The target is leukocyte cysteine proteinase inhibitor 1-like, from Ptychodera flava.

Target sequence: MDTDLQDGVLGGWTKPQPPTPEVQEMLTSLKEAIEDKAGIFFDTFEVKTYSTQVASGTNYRIKVHVGDDMYIHVRLFENQKGKINLRSVKINKTDDDMF

Starting nanobody, numbered sequentially along the chain: QVQLVESGGGLVQAGGSLRLSCAVSGRTLGRYAIGWFRQAPGKEREFVAGIRWSSGTTYVADSAKGRFTISRDNAKNSVYLQMDSLKPEDTALYYCAAGGRPRLLKNGNPSDADYWGQGTQVTVSS

This is the structural model for those sequences.
Amino acid sequence: MDTDLQDGVLGGWTKPQPPTPEVQEMLTSLKEAIEDKAGIFFDTFEVKTYSTQVASGTNYRIKVHVGDDMYIHVRLFENQKGKINLRSVKINKTDDDMF
Amino acid sequence: QVQLVESGGGLVQAGGSLRLSCAVSGRTLGRYAIGWFRQAPGKEREFVAGIRWSSGTTYVADSAKGRFTISRDNAKNSVYLQMDSLKPEDTALYYCAAGGRPRLLKNGNPSDADYWGQGTQVTVSS
């Protein structure tokens, strides 16, 4: 288990994991918000890998394939009630870029 | 490249209806919003309604709300503008446009459109 004890700074991020239907569905439900923050529409919108970190809820780091060789990095926070907040979208990434 | 061809314009009495069609061709249409703009003589081009291709989420300008409906048909690669309860002030050349940025729909600014059709005339008589 790749969890440290330092909340919010913790190296408590999981190792990168392959996509699951649940994470893909969560990401897809936010596609419009992600496009709005990124300022561009995406045709392809597929999770490549993701990590989670336990905090007061759950932080997500998600690498998303958005077409051709382009990726974006998305950070989400899911609170204890299951509400999801979009924290950041970083565009112009490649598959090799670490999130 | 995206190409856009409008059809369905014509002459109609006030209170009547028309349905405009925009045939859209191109690759990766999910990268685009499709919008209808109109331009009356002596006026600037203004946003009427638009749709995000991938999700189908629609946007309608205040002047058209409750009267105009935008929809798409993915099988025919077409976008439709159903215009009901037409008024003489709806008389204009109607353009279909496409753009790769959500700002096209949020701000309705013609400069955010990347591709334009040739337009179809709608004339509403009193």
């Amino acid at each position: 288990m790749d969890t440290d004890l330092q909340d919010g700074v913790l190296g408590g991020w999981t190792k990168p994991q392959p996509p699951t239907p649940e994470v893909q569905e969560m990401l897809t439900s936010l596609k419009e918000a992600i496009e709005d923050k990124a300022g561009i529409f995406f045709d392809t919108f597929e999770v490549k890998t993701y990590s989670t970190q336990v905090a007061s809820g759950t932080n997500y780091r998600i690498k998303v394939h958005v077409g051709d060789d382009m990726y974006i990095h998305v950070r989400l926070f899911e609170n204890q009630k299951g509400k999801i907040n979009l924290r950041s979208v970083k565009i112009n990434k490649t598959d090799d870029d670490m999130f | 490249q995206v190409q856009l061809v409008e059809s369905g314009g014509g002459l109609v009495q006030a209170g009547g209806s028309l349905r405009l069609s925009c045939a859209v061709s191109g690759r990766t249409l999910g990268r685009y919003a499709i919008g209808w703009f109109r331009q009356a003589p002596g006026k600037e081009r203004e946003f009427v309604a638009g749709i995000r291709w991938s999700s189908g989420t629609t946007y309608v300008a205040d002047s058209a709300k409750g009267r105009f409906t935008i929809s798409r048909d993915n099988a025919k690669n077409s976008v439709y503008l159903q215009m009901d309860s037409l008024k003489p002030e709806d008389t204009a050349l109607y353009y279909c446009a496409a753009g790769g940025r959500p700002r096209l729909l949020k701000n309705g600014n013609p400069s955010d459109a990347d591709y334009w059709g040739q337009g179809t005339q709608v004339t509403v008589s009193s």

All structures and effects on binding here are computed, and none has been measured.

## Step 1

Q: What does G100S/N109D do in the binder's CDR3?

A: Predicted affinity holds about level, and the starting sequence remains the working design. Serine keeps glycine's backbone hydrogen bond to target F41, and position 109 makes no lasting contact either way. Binder R52 loses its salt bridge to target E32.

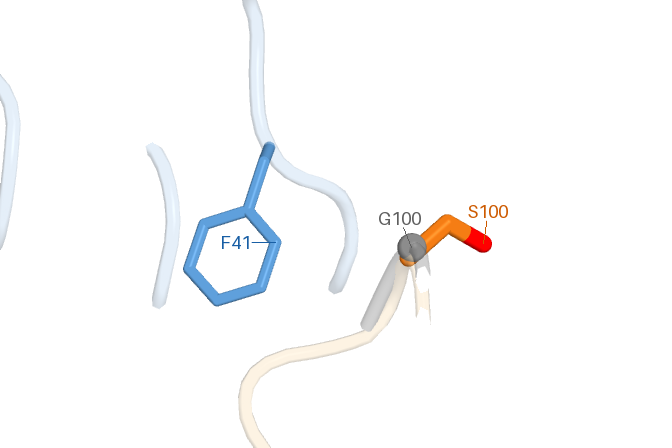
G100S beside target F41, with the old side chain gray, the new one orange and target residues blue. These views use one predicted model apiece and draw its polar contacts as dashes; some don't hold up in repeat predictions, and the text doesn't count them.

## Step 2

Q: How does R31N/R52K, spanning CDR1 and CDR2, fare?

A: Predicted affinity falls sharply, and the binder cannot be placed reliably. R31 formed a salt bridge with target D68, while R52 paired with E32, E35 and D36 on a target helix. Asparagine has no charge, and lysine may bridge several acids less well than arginine's broad tip.

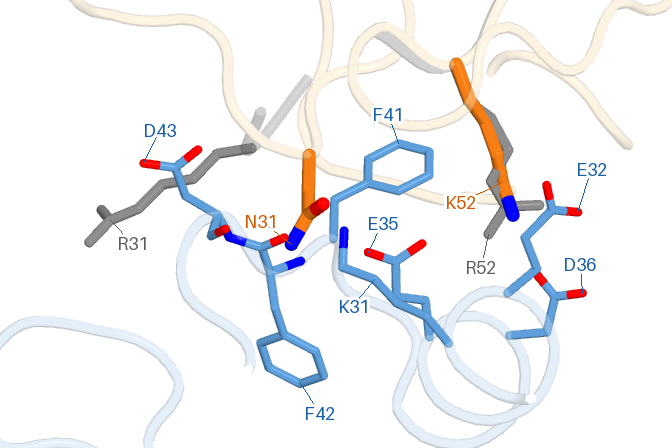
R31N/R52K overlaid on the earlier pose, near target E32, E35, D36 and D43.

## Step 3

Q: What about R52L/R101V, in CDR2 and CDR3?

A: It comes out far behind in the prediction, with no dependable binding mode. R101 only grazed target G39 and F41. Leucine cannot make R52's salt bridges, a plausible cause, though the two effects cannot be separated.

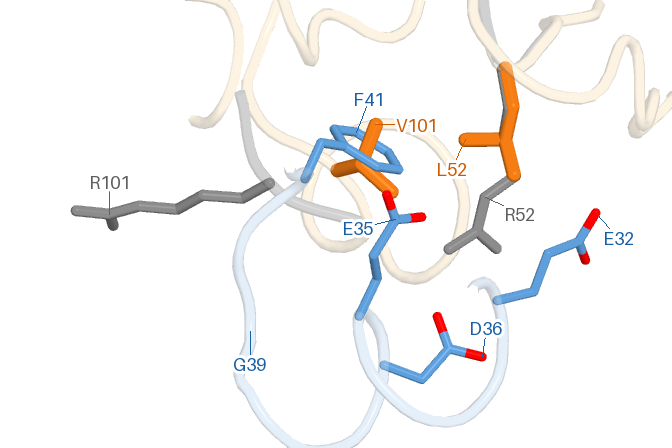
R52L/R101V on the earlier pose, with target E32, E35, D36, G39 and F41.

## Step 4

Q: What follows from T28Y/R101P, in CDR1 and CDR3?

A: The pair is predicted to weaken binding greatly, leaving the complex uncertain. T28 rested against target D43, where tyrosine may be too bulky. Proline could also distort the backbone next to binder G100, which bonds to target F41.

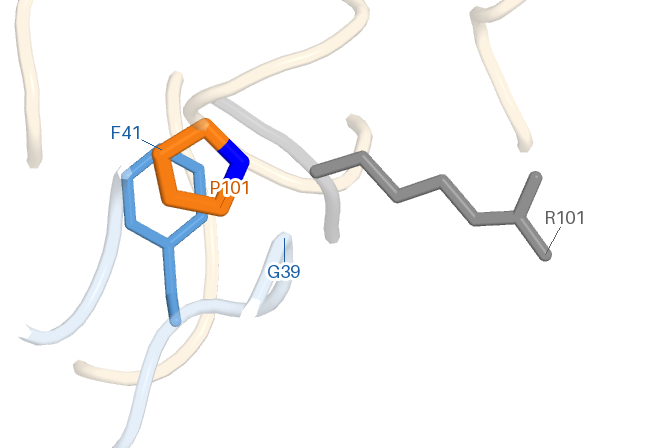
R101P on the earlier pose, beside target G39 and F41.

## Step 5

Q: How does R103T/K106Q in CDR3 compare?

A: Predicted affinity rises, and both substitutions enter the working design. K106's salt bridge to target D36 becomes a hydrogen bond from neutral glutamine, while position 103 has no stable contact before or after. These contacts do not explain the gain.

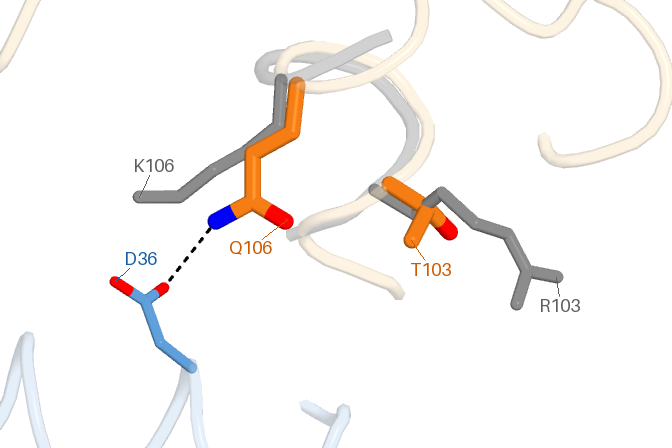
R103T/K106Q with target D36.

## Step 6

Q: What happens with P102V/L105I in CDR3?

A: Predicted affinity drops steeply, and no trustworthy pose emerges. P102 lay against target G39, I40 and F41, whereas L105 had no regular partner. Losing proline's rigidity while adding two beta-branched side chains may reshape the loop.

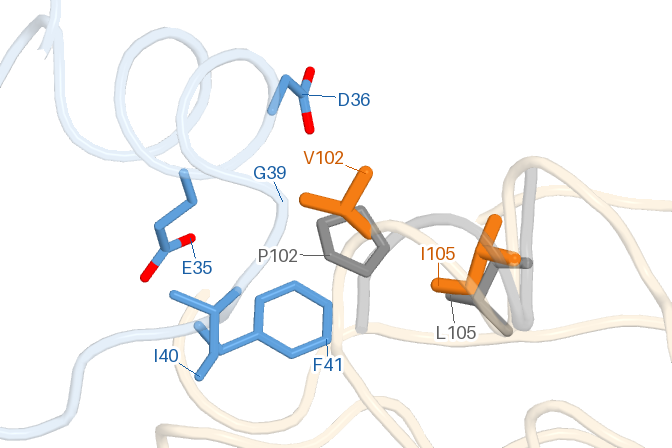
P102V/L105I on the earlier pose, near target G39, I40 and F41.

## Step 7

Q: And P102V/S111D, in the same loop?

A: This too lands far behind in the prediction, its placement unresolved. S111 had no sustained target contact, so aspartate may act through its charge or the loop's shape. Valine is shared with step 6, but neither step tests it alone.

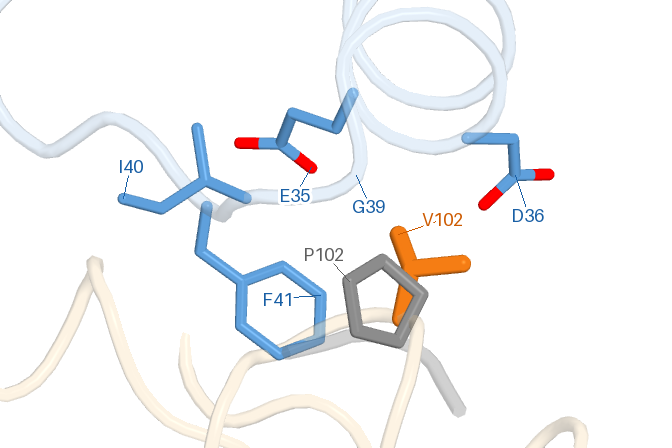
P102V on the earlier pose, near target G39, I40 and F41.

## Step 8

Q: What does Y32I/G100L do across CDR1 and CDR3?

A: It is predicted to weaken binding. Position 32 still just brushes target F41, but L100 loses the backbone hydrogen bond to that residue, perhaps because its bulk shifts the loop. Binder G30 also loses its bond to target D43, although binder R31 gains a salt bridge there.

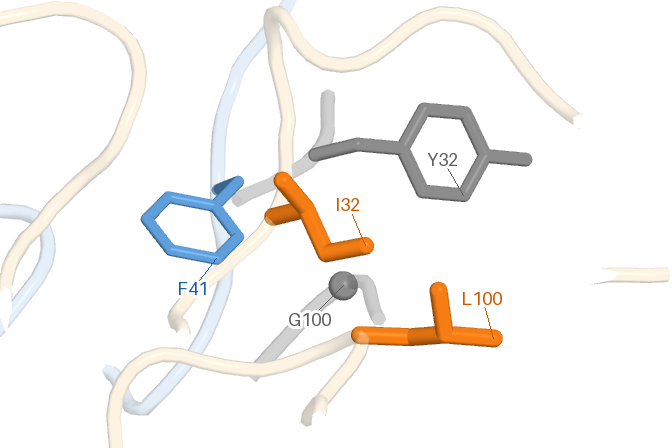
Y32I/G100L around target F41.

## Step 9

Q: Where does R52Y/G99N, in CDR2 and CDR3, land?

A: Far behind in the prediction, without a credible pose. Tyrosine cannot supply R52's positive charge to the target's acidic helix. G99 only skimmed target F41, but a side chain there might crowd the loop.

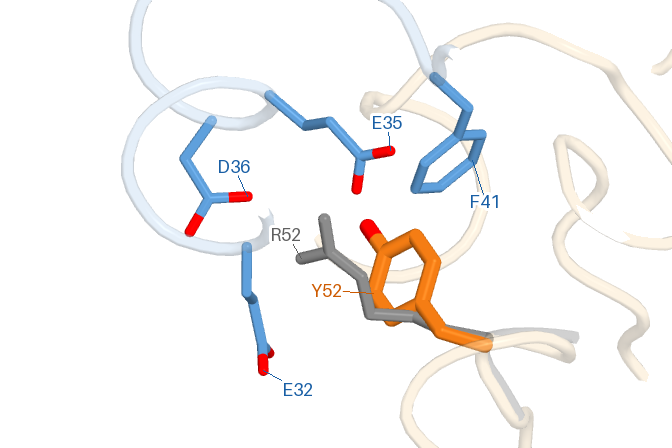
R52Y on the earlier pose, facing target E32, E35, D36 and F41.

## Step 10

Q: What is the effect of P102V/L104F in CDR3?

A: It is predicted to strengthen binding, and both substitutions join the working design. V102 keeps proline's packing against target G39, I40 and F41 and adds a backbone hydrogen bond to G39, plausibly through the amide hydrogen that proline lacks. Binder L105 now meets target F41, and binder R31 regains its starting salt bridge to target D68, while Q106 loses its bond to target D36.

Position 104 makes no lasting contact with either side chain. Given steps 6 and 7, valine's effect seems to depend on its neighbors, and F104 may help shape the loop.

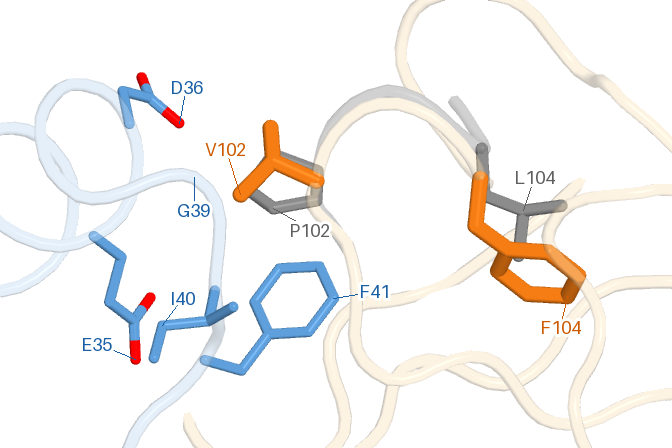
P102V/L104F near target G39, I40 and F41.

## Step 11

Q: How does T28K/T57D, in CDR1 and CDR2, perform?

A: Predicted affinity falls. K28 stays against target D43 and adds a salt bridge to target D68. However, D57 replaces threonine's hydrogen bond to target E32 with a nearby negative charge, and that repulsion probably outweighs the new bridge.

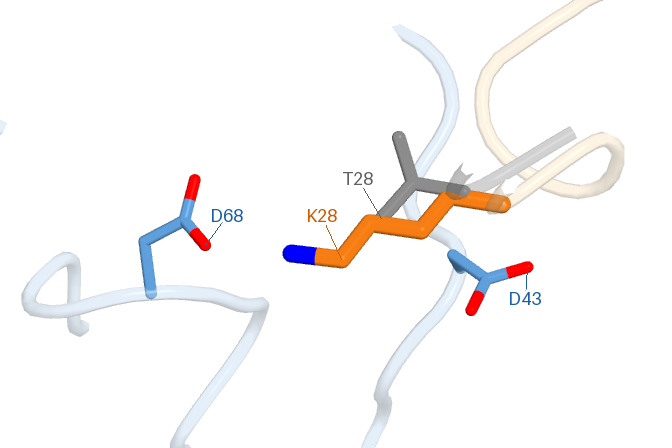
T28K with target D43 and D68.

## Step 12

Q: What comes of S55R/G100S, in CDR2 and CDR3?

A: It comes out behind in the prediction. R55 leans on target E32 without serine's hydrogen bond, and binder T28 leaves target D43. S100 keeps its backbone bond to target F41 and appeared tolerated in step 1, making S55R the likelier cause.

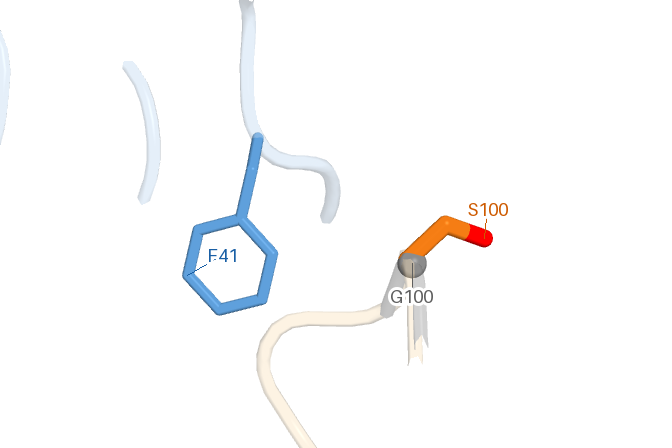
G100S beside target F41.

## Step 13

Q: What does R101W/V102H do in CDR3?

A: Predicted affinity plunges, and the binder's position becomes uncertain. V102 fitted against target G39, I40 and F41, with R101 at the fringe. Two adjacent aromatic rings may not fit this target loop.

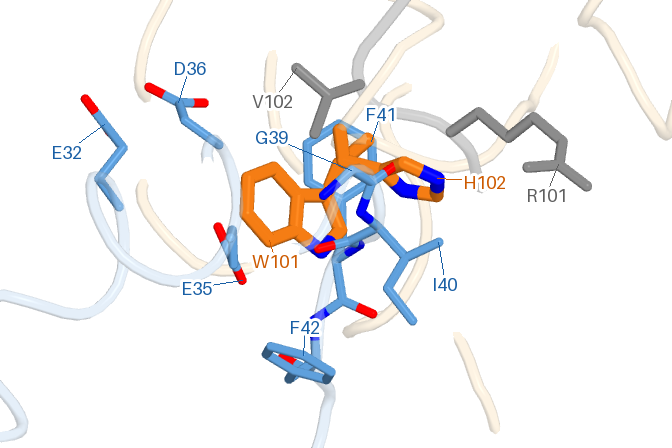
R101W/V102H on the earlier pose, near target G39, I40 and F41.

## Step 14

Q: How about S55V/T57D in CDR2?

A: The pair is predicted to weaken binding severely. Both hydroxyl groups that bonded to target E32 are gone. V55 rests on target K31 instead, and D57 again puts a like charge beside target E32.

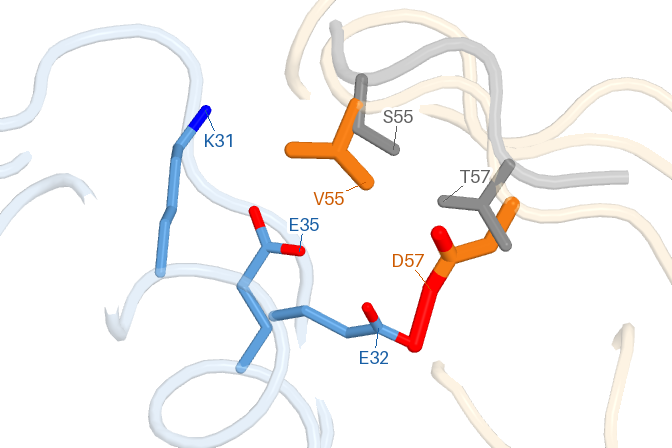
S55V/T57D with target K31, E32 and E35.

## Step 15

Q: How does R52Y/S55H fare in the same loop?

A: It trails far behind in the prediction, with no reliable arrangement of the complex. The substitutions remove the arginine that paired with target E32, E35 and D36 and a hydroxyl that bonded to E32, probably undoing CDR2's hold on the helix.

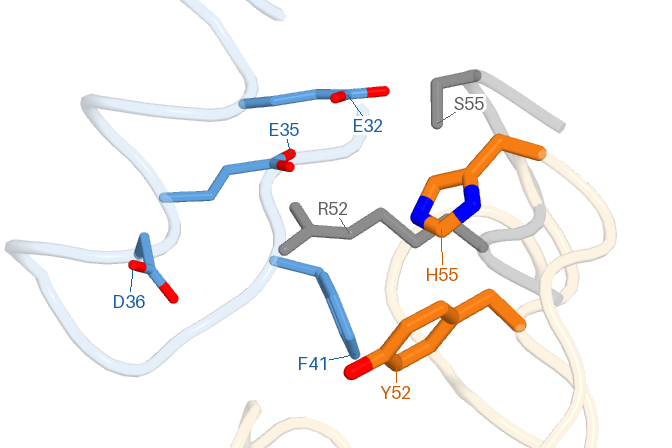
R52Y/S55H with target E32, E35, D36 and F41.

## Step 16

Q: What results from R101W/Q106K in CDR3?

A: Predicted affinity falls a long way, and no convincing pose remains. Both original residues touched the target only lightly. Since the starting design accommodated K106, suspicion falls on replacing R101, which may support the loop's shape.

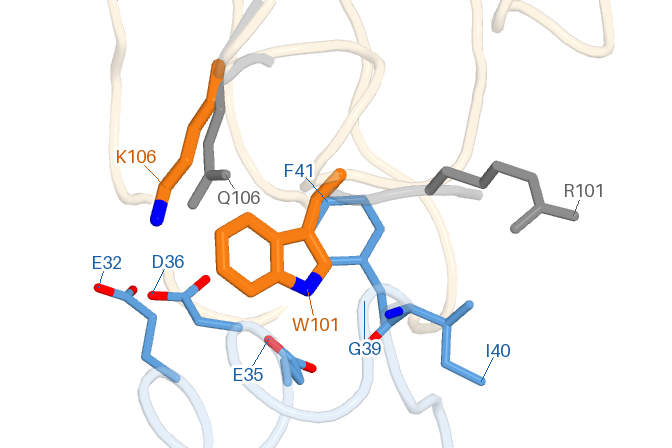
R101W/Q106K on the earlier pose, near target D36, G39 and F41.

## Step 17

Q: What happens with Y32K/T57R, in CDR1 and CDR2?

A: Binding is predicted to weaken greatly, even though R57 trades threonine's hydrogen bond for a salt bridge to target E32. K32 grazes target F41 as tyrosine did, but binder T28 and G30 lose their contacts with target D43. The tyrosine ring may help position CDR1.

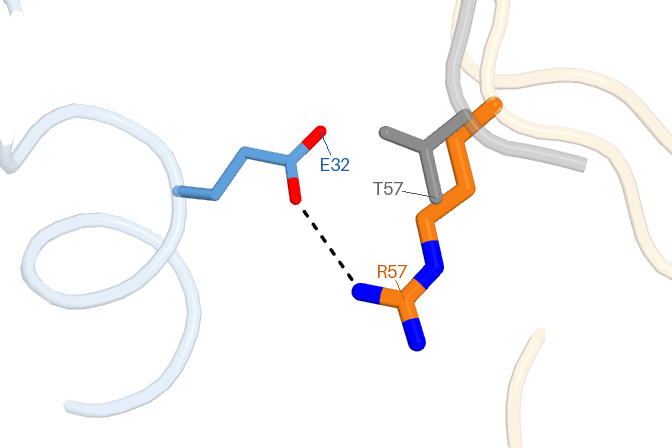
T57R facing target E32.

## Step 18

Q: How does G30R/Y32H in CDR1 compare?

A: It comes out behind in the prediction. R30 lies against target D43 but lacks glycine's backbone hydrogen bond to it, while H32 stays marginal to target F41. Glycine's flexibility may favor that bond.

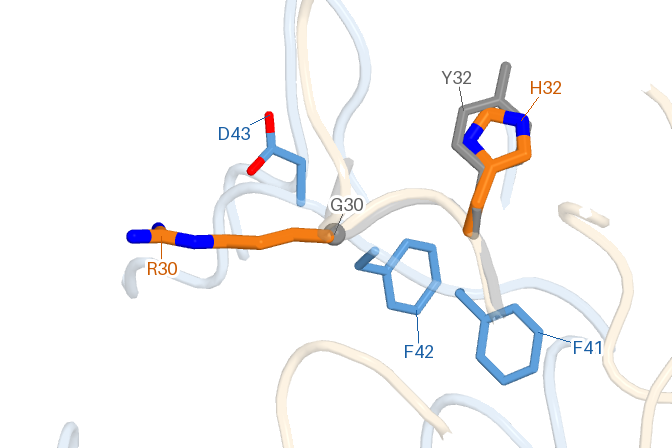
G30R/Y32H with target F41, F42 and D43.

## The resulting design

Q: Which design is best overall?

A: The working design from step 10, carrying P102V/R103T/L104F/K106Q, comes out far ahead of the start in the prediction. Its interface is modelled with moderate confidence.

Final sequence: QVQLVESGGGLVQAGGSLRLSCAVSGRTLGRYAIGWFRQAPGKEREFVAGIRWSSGTTYVADSAKGRFTISRDNAKNSVYLQMDSLKPEDTALYYCAAGGRVTFLQNGNPSDADYWGQGTQVTVSS

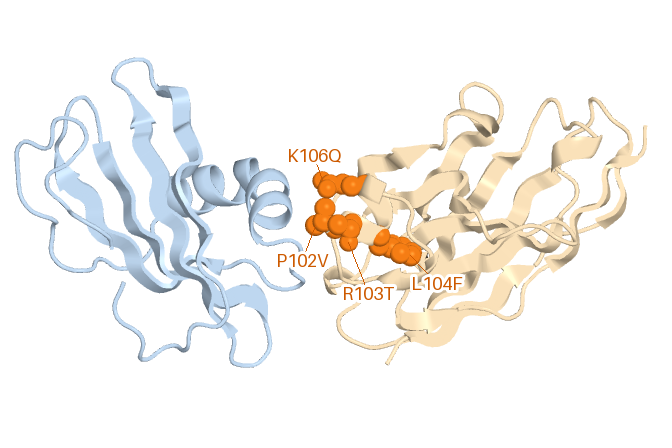
The whole final complex, with the target pale blue, the binder pale orange and side chains that differ from the start as orange spheres.

Q: What does this target want from a binder?

A: At the target's helix, the predictions favor binder R52 facing E32, E35 and D36, supported by small hydroxyl side chains: S55 and T57 bond to target E32, and S54 to target K31. Along the target's G39 to F41 loop, they favor backbone hydrogen bonds from binder G100 and V102, with nonpolar A33, V102 and L105 against target F41. Valine at 102 is favored only alongside F104, and neutral T103 and Q106 are supported only as a pair. In CDR1, binder T28, G30 and R31 hold target D43, with R31 also reaching target D68.

The predictions disfavor an acid beside target E32, bulk at binder positions 30, 55 and 100, and replacing binder R52, Y32 or R101, although all this evidence comes from paired substitutions. An added salt bridge is not enough to raise predicted affinity when existing hydrogen bonds are lost.